# Nanobody substitutions against a PaaI family thioesterase

The target is a PaaI family thioesterase from Candidatus Thiosymbion oneisti.

Target sequence: MSGEHSALSPIARCLRPPPPDAGVVVGGIYRYGDGVRADFLAPHEYQGHPGIVHGGVSAMLLDEVMGYAVVANQATHAITQRLRITYISPVPTGENHYLQAQLESFEGDFGVVLGNIFNQEGELLVTATGLFRLENDIAANFALRDSQTGIQPTPESRD

Starting nanobody, numbered sequentially along the chain: QVQLVESGGSLVQPGGSLRLSCAASGRTIHIEYIGWFRQAPGKEREFVAAINWDDGSTNYADSAKGRFTLSRDNTKNTVYLQMNSLKPDDTAVYYCAAALAYDLDTGKLFYSYWGQGTQVTVSS

Modelled complex:
């Protein structure tokens, strides 16, 4: 950290594929059981409250790694449609953590993914569910998407 | 993960009543909806009813409206399906399921966990 911008914009670096040089992701993203795992350390530059990783950084890491849980199981690309995050306990900056994500179910073009951030003692700090749409024709889907949102979910489902 | 256990399935006479239970355990914070489905022999599984885990709002299939009532016991993480005026056509294995997500555009629920099922038989 010789005065370079090495820590600036880790969010921008995490928006690219999560290679070993992705800033906060230390060991890359790799297969683990039926899912994926990433080990990470967030430098203090990513704090929100002093010493605590910004909730948006935790969300970005979850989104990235959970997307790979879909790719690892379906050999395709995935786009986040919904991400629901529960912050259970603070994530301290400057400490090693790990994130695990697993594809829980898959139906049609959608995967449901669970993601969790743990400290090194195995305590759950942040948990998430996500709905990821599998990419077969991303440009056509964006062109057809209704610009109106906020439609209430219906509880009914078909197999 | 979430575990679901159904109970209360039985043999009843036509016109009778039965209450099914679905007990949820594990990481229930992820549940958005609990749904009930049924599958009769030789038929495809069909939707019966669903309840929003948080606010208790319900939706019913046409075959269930007016006869079945879905409710949640907030203190026990348990959902109940009260079935009244039972008919032989209601004979099926009944499954509860937990949906962890839904598609905002269509409202479709994505059910990730399923119980083992409980048999309901309506016969004289």
């Amino acid at each position: 950290m010789s005065g370079e911008h090495s820590a600036l914009s880790p969010i921008a670096r995490c928006l690219r594929p999560p290679p070993p040089d992705a800033g906060v992701v230390v060991g890359g993203i790799y297969r683990y059981g039926d899912g994926v795992r990433a080990d990470f350390l967030a430098p203090h530059e990513y704090q929100g409250h002093p010493g605590i990783v910004h909730g948006g950084v935790s969300a970005m890491l979850l989104d990235e790694v959970m997307g790979y849980a879909v790719v690892a199981n379906q050999a395709t690309h995935a786009i986040t449609q919904r991400l629901r995050i529960t912050y259970i306990s603070p994530v301290p900056t400057g400490e090693n953590h790990y994130l695990q994500a697993q594809l829980e179910s898959f139906e049609g073009d959608f995967g449901v993914v669970l993601g969790n951030i743990f400290n090194q003692e195995g305590e759950l700090l942040v948990t998430a569910t996500g709905l990821f749409r599998l990419e077969n024709d991303i440009a056509a889907n964006f062109a057809l998407r209704d610009s109106q949102t906020g439609i209430q979910p219906t509880p009914e489902s078909r197999d | 993960q979430v575990q679901l256990v159904e109970s209360g399935g039985s043999l009843v006479q036509p016109g009778g009543s039965l209450r099914l239970s679905c007990a949820a355990s594990g990481r229930t914070i992820h549940i958005e909806y609990i749904g009930w489905f049924r599958q009769a022999p030789g038929k495809e599984r069909e939707f019966v009813a669903a309840i929003n885990w948080d606010d208790g709002s319900t939706n019913y299939a046409d075959s269930a409206k007016g006869r079945f009532t879905l409710s949640r016991d907030n203190t026990k993480n348990t959902v109940y399906l009260q079935m009244n005026s039972l008919k032989p056509d209601d004979t099926a294995v009944y499954y509860c399921a937990a949906a962890l997500a839904y598609d905002l555009d269509t409202g479709k629920l994505f059910y990730s966990y399923w119980g083992q099922g409980t048999q309901v038989t309506v016969s004289s």

All structures and binding effects here are computed rather than measured, and may be mistaken.

## Y102->S/L109->P

In the binder's CDR3, Y102 rests against target R82, while L109 has no lasting contact. What do serine and proline do there?

They are predicted to destabilize the complex greatly, leaving no reliable pose. Losing the ring, constraining the backbone with proline, or both could be responsible.

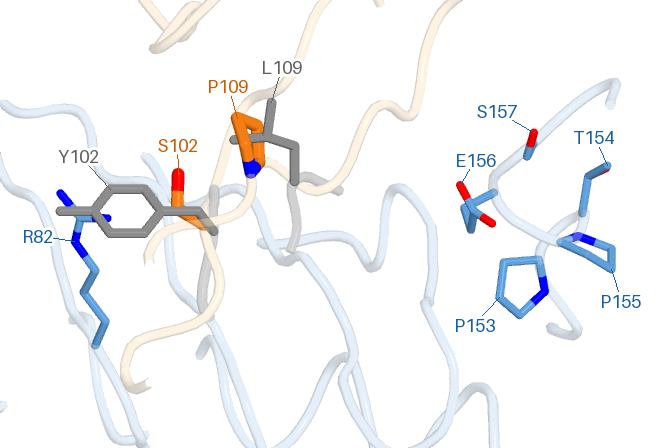
Y102->S/L109->P near target R82 and P153 to S157, with old side chains gray, new ones orange and target residues blue. These views use one predicted model apiece and draw its polar contacts as dashes; some don't hold up in repeat predictions, and the text doesn't count them.

## Y102->F/D103->N/L109->F

Binder Y102 meets target R82, D103 grazes target Q81, F110 and L131, and L109 lacks a partner. How do these more conservative substitutions fare?

The predicted effect is strongly negative, with no dependable placement. The lost hydroxyl, lost charge and added bulk cannot be separated.

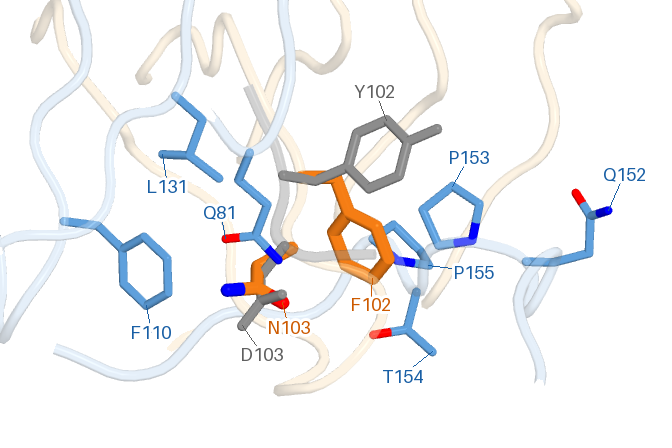
Y102->F/D103->N overlaid on the parent pose, near target Q81, F110 and L131.

## H30->A

In CDR1, H30 lies against target strand residues L114, T127 and T129, hydrogen bonding to T127. What happens when it shrinks to alanine?

The substitution is predicted to be neutral and is not kept. The pose shifts, A30 makes a backbone hydrogen bond to target R84, and binder D54 loses its salt bridge to that arginine. Gains and losses may cancel.

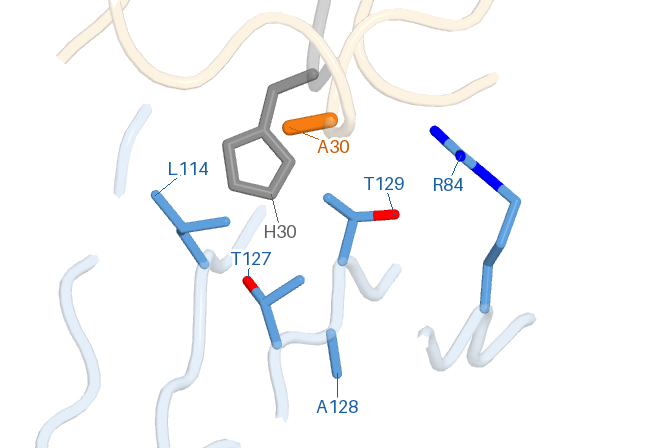
H30->A beside target R84, L114, T127 and T129.

## R27->S/T28->I/Y102->V

In CDR1, R27 brushes target N116, F118 and L124, and T28 has no steady partner. What if both change while Y102, against target R82, becomes valine?

This mutant is predicted to bind more tightly and becomes the parent sequence. Neither S27 nor I28 holds a contact, V102 only skims target R82 and L131, and the shifted pose loosens binder L100 from target V112. These contacts do not explain the gain.

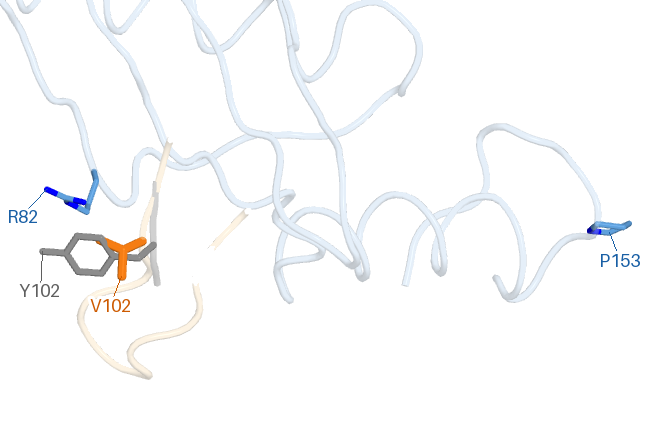
Y102->V beside target R82 and P153.

## E32->W/V102->Y/S112->T

CDR1's E32 forms salt bridges with target R82 and R84. In CDR3, V102 skims target R82 and L131, and S112 hydrogen bonds to target S105. What do three larger residues bring?

They are predicted to be deleterious. In a shifted pose, W32 lies against both arginines, Y102 hydrogen bonds to R82, and T112 keeps its bond while touching target E104. The lost salt bridges may outweigh these additions, although binder A101 and F110 also lose their packing with target V112.

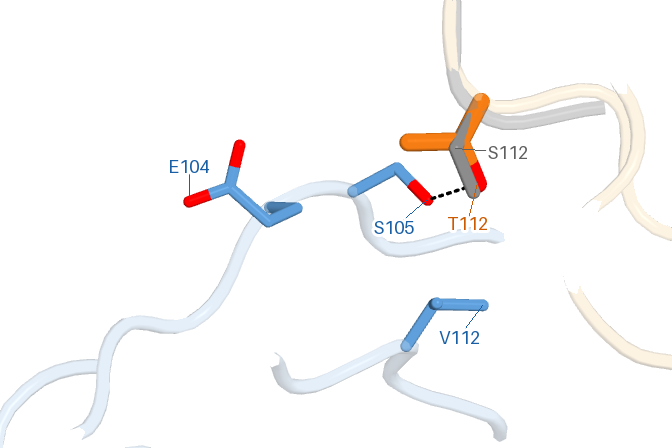
S112->T near target E104, S105 and V112, with the parent overlaid on the new pose.

## L100->V/F110->S

In CDR3, L100 lightly touches target V112, L114 and T129, while binder F110 covers target F110, V112 and L131. What follows when both shrink?

The mutant is predicted to bind far more weakly and cannot be placed reliably. Serine probably leaves that hydrophobic patch uncovered, though valine may contribute.

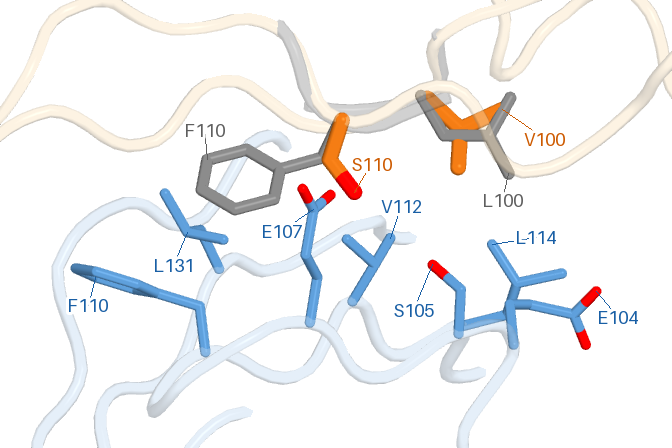
L100->V/F110->S on the parent pose, near target F110, V112, L114 and L131.

## I31->E/E32->W/V102->L

In CDR1, I31 grazes target R84 and E32 pairs with target R82 and R84; V102 skims target R82 and L131. What if the acid moves to 31, alongside tryptophan and leucine substitutions?

The predicted effect is strongly negative, with no convincing pose. An acid one position away apparently cannot stand in for E32 in this combination.

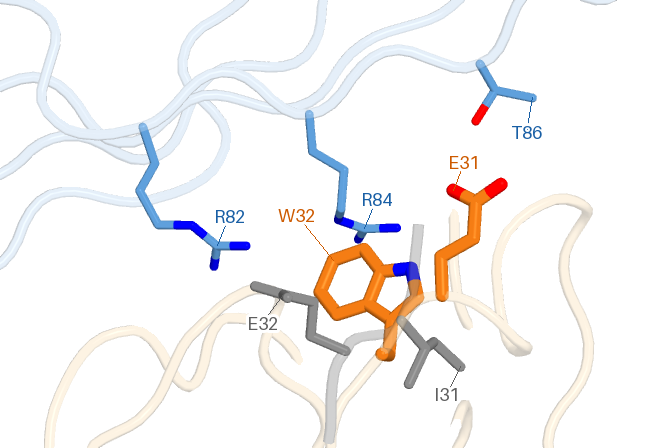
I31->E/E32->W on the parent pose, near target R82, R84 and T86.

## V102->M/S112->R

Binder V102 sits at the edge of target R82 and L131, and S112 bonds to target S105. How do longer side chains fare?

They are predicted to destabilize the complex. M102 makes a backbone hydrogen bond to R82, while R112 forms a salt bridge with target E104 and bonds to its backbone. The shifted pose and lost S105 bond may cost more than these contacts return.

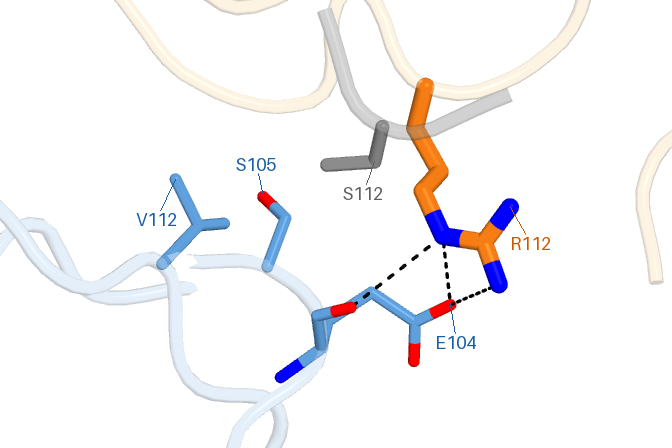
S112->R beside target E104, S105 and V112.

## I31->F/E32->Y/S112->M

Binder I31 brushes target R84, E32 bridges both target arginines, and S112 bonds to target S105. What comes of two aromatics and a methionine?

Much weaker binding is predicted, and the pose is uncertain. Removing polar partners from both loops is a plausible cause.

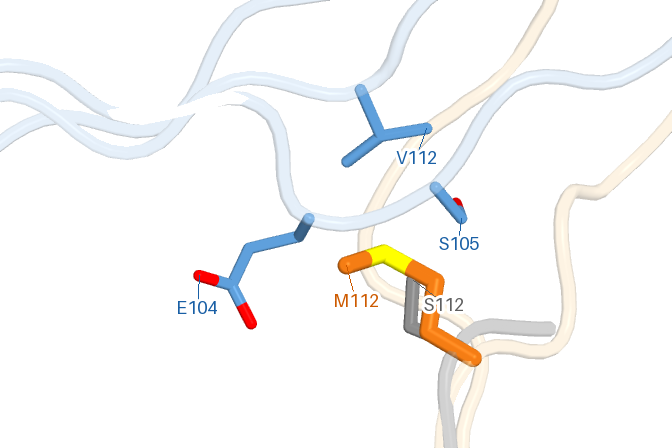
S112->M on the parent pose, near target E104, S105 and V112.

## L100->N/F110->W/Y113->K

Binder L100 borders the hydrophobic patch that binder F110 covers, and CDR3's Y113 hydrogen bonds to target E104. What do an amide, a larger ring and a positive charge do?

They are predicted to be highly deleterious, giving no trustworthy pose. Lysine could in principle pair with E104, but asparagine's polarity or tryptophan's bulk may disrupt the neighboring packing.

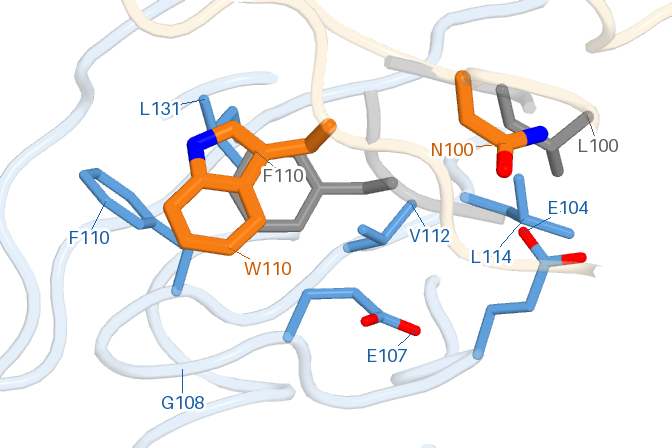
L100->N/F110->W near target E104, E107, F110, V112 and L131.

## D105->T/L109->I

Neither D105 nor L109 in CDR3 keeps a steady target contact. Does changing them matter?

The predicted effect is positive, and both substitutions enter the parent sequence. T105 just reaches target Q81, I109 still has no partner, and binder I29 loses its packing with target T86. The contacts offer little explanation; loop shape may be involved.

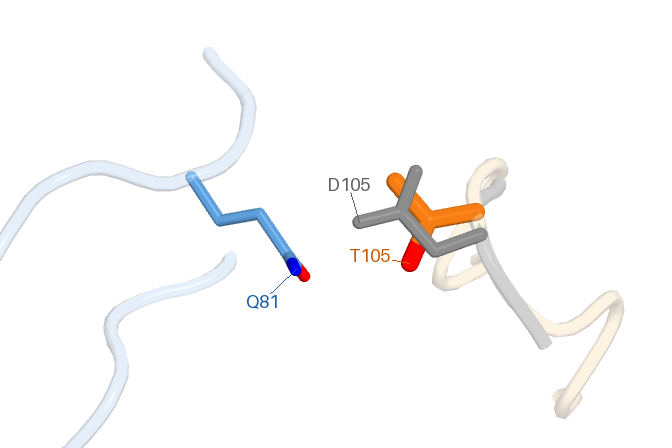
D105->T beside target Q81.

## F110->H

Binder F110 nestles against target E107, F110, V112 and L131. Can histidine do the same job?

This lone substitution is predicted to destabilize the complex severely, and no credible pose emerges. A smaller, more polar ring likely suits this mostly hydrophobic patch poorly.

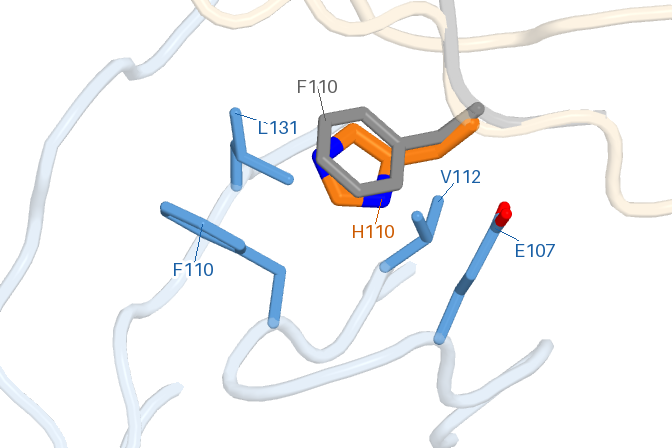
F110->H on the parent pose, near target E107, F110, V112 and L131.

## L100->A/L104->I

In CDR3, L100 grazes target R84, E104, V112 and T129, while L104 leans on target R82. What if one is shortened and the other branches differently?

The mutant is predicted to bind far more weakly. I104 still meets R82, but A100 retains only a faint touch on T129. Leucine at 100 may fill more useful space than its light contacts suggest, though its effect is not isolated.

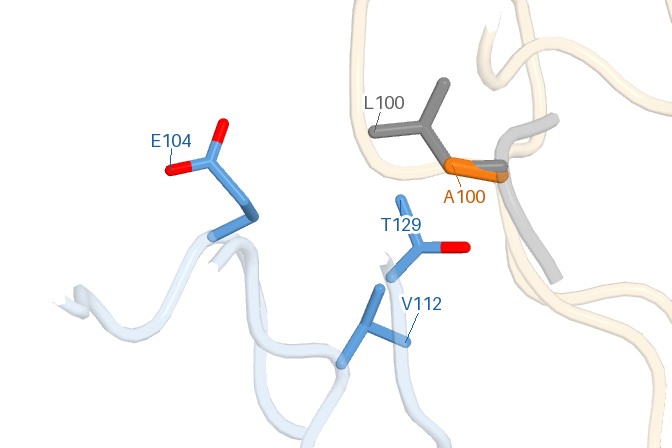
L100->A beside target E104, V112 and T129.

## H30->N

Binder H30 still contacts target L114, T127 and T129, with a hydrogen bond to T127. How does asparagine compare?

It is predicted to stabilize the complex and joins the parent sequence. N30 keeps the T127 bond and the L114 and T129 contacts, adding a backbone hydrogen bond to target R84. Binder I29 settles against target T86 and I88, and binder L100 against T129. Alanine also gains the R84 bond, so asparagine's advantage may lie in gaining it while preserving the other contacts.

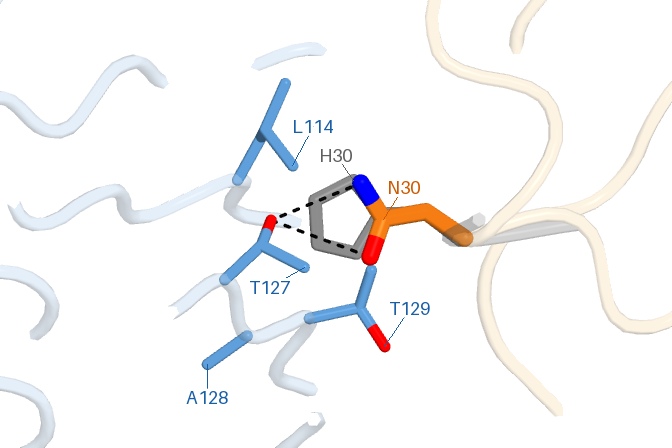
H30->N near target L114, T127 and T129, with the parent overlaid on the new pose.

## I31->T/L100->D/S112->N

Binder L100 now contacts target V112 and T129, with a backbone hydrogen bond to the latter. I31 grazes target R84, and S112 bonds to target S105. What do three polar replacements do?

The predicted effect is strongly negative, and the binder's placement becomes unreliable. Burying aspartate beside V112 is one likely cost.

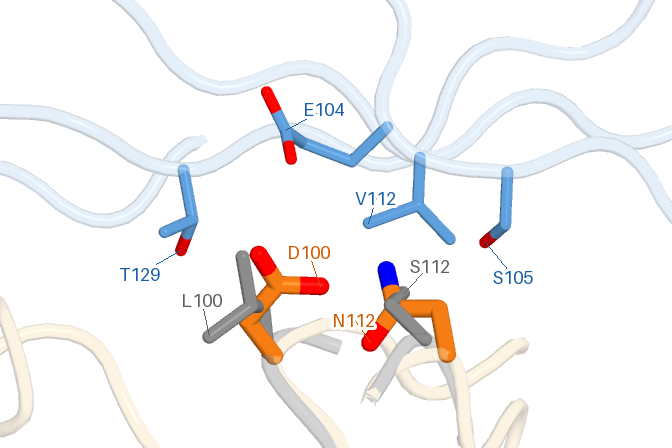
L100->D/S112->N on the parent pose, near target E104, S105, V112 and T129.

## L104->Y/T105->E/K108->R

In CDR3, L104 rests on target R82, T105 brushes target Q81, and K108 forms a salt bridge with target E107. What happens when all three grow?

The mutant is predicted to bind more weakly. Y104 and R108 keep their predecessors' contacts, but E105 has no steady partner, and binder E32 loses its salt bridge to target R84. That indirect loss may explain the decline.

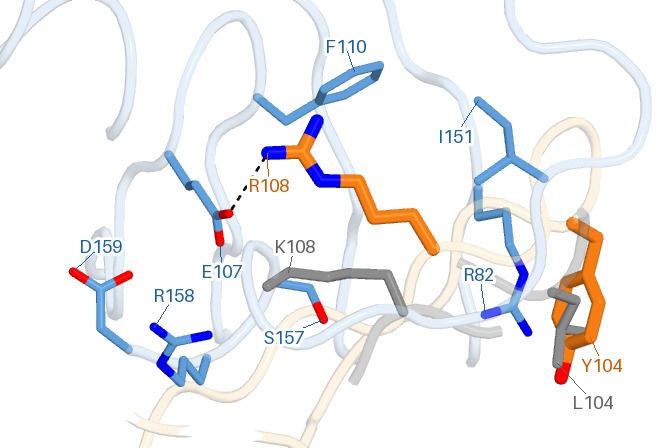
L104->Y/K108->R near target R82, E107 and F110.

## What this target wants from a binder

The best design carries R27->S/T28->I/H30->N/Y102->V/D105->T/L109->I. It is predicted to bind far more tightly than the starting nanobody, with a confidently modelled interface.

Final sequence: QVQLVESGGSLVQPGGSLRLSCAASGSIINIEYIGWFRQAPGKEREFVAAINWDDGSTNYADSAKGRFTLSRDNTKNTVYLQMNSLKPDDTAVYYCAAALAVDLTTGKIFYSYWGQGTQVTVSS

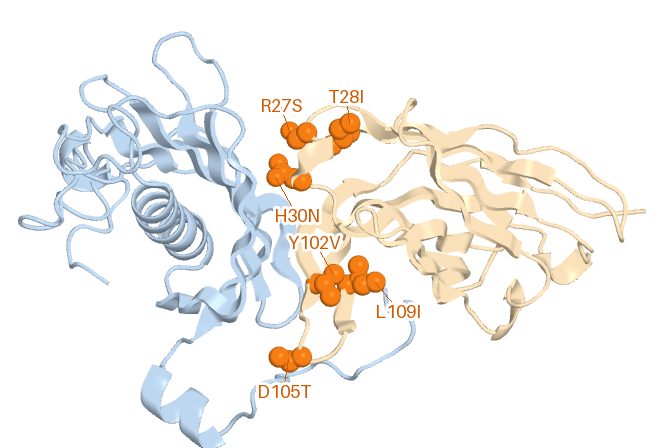
The final complex, with the target pale blue, the binder pale orange and substituted side chains as orange spheres.

The predictions favor hydrophobic coverage of the target's strands, bordered by matched polar contacts. Binder L100, A101 and F110 cover the surface around target V112 and L131. Phenylalanine at 110 has the clearest support, while every mutant replacing L100 fares much worse but also carries other substitutions.

In CDR1, the predictions favor asparagine at 30, linking target R84 and T127, and glutamate at 32, facing target R82 and R84. In CDR3, V102 and L104 meet target R82, while K108, S112 and Y113 pair with target E107, S105 and E104, respectively.

They disfavor polar residues at binder positions 100 and 110, a shortened side chain at 100, aromatics at 32 and enlargement of S112, although most of this evidence comes from combined substitutions. Extra contacts alone do not ensure tighter predicted binding, especially when existing salt bridges or hydrogen bonds are lost.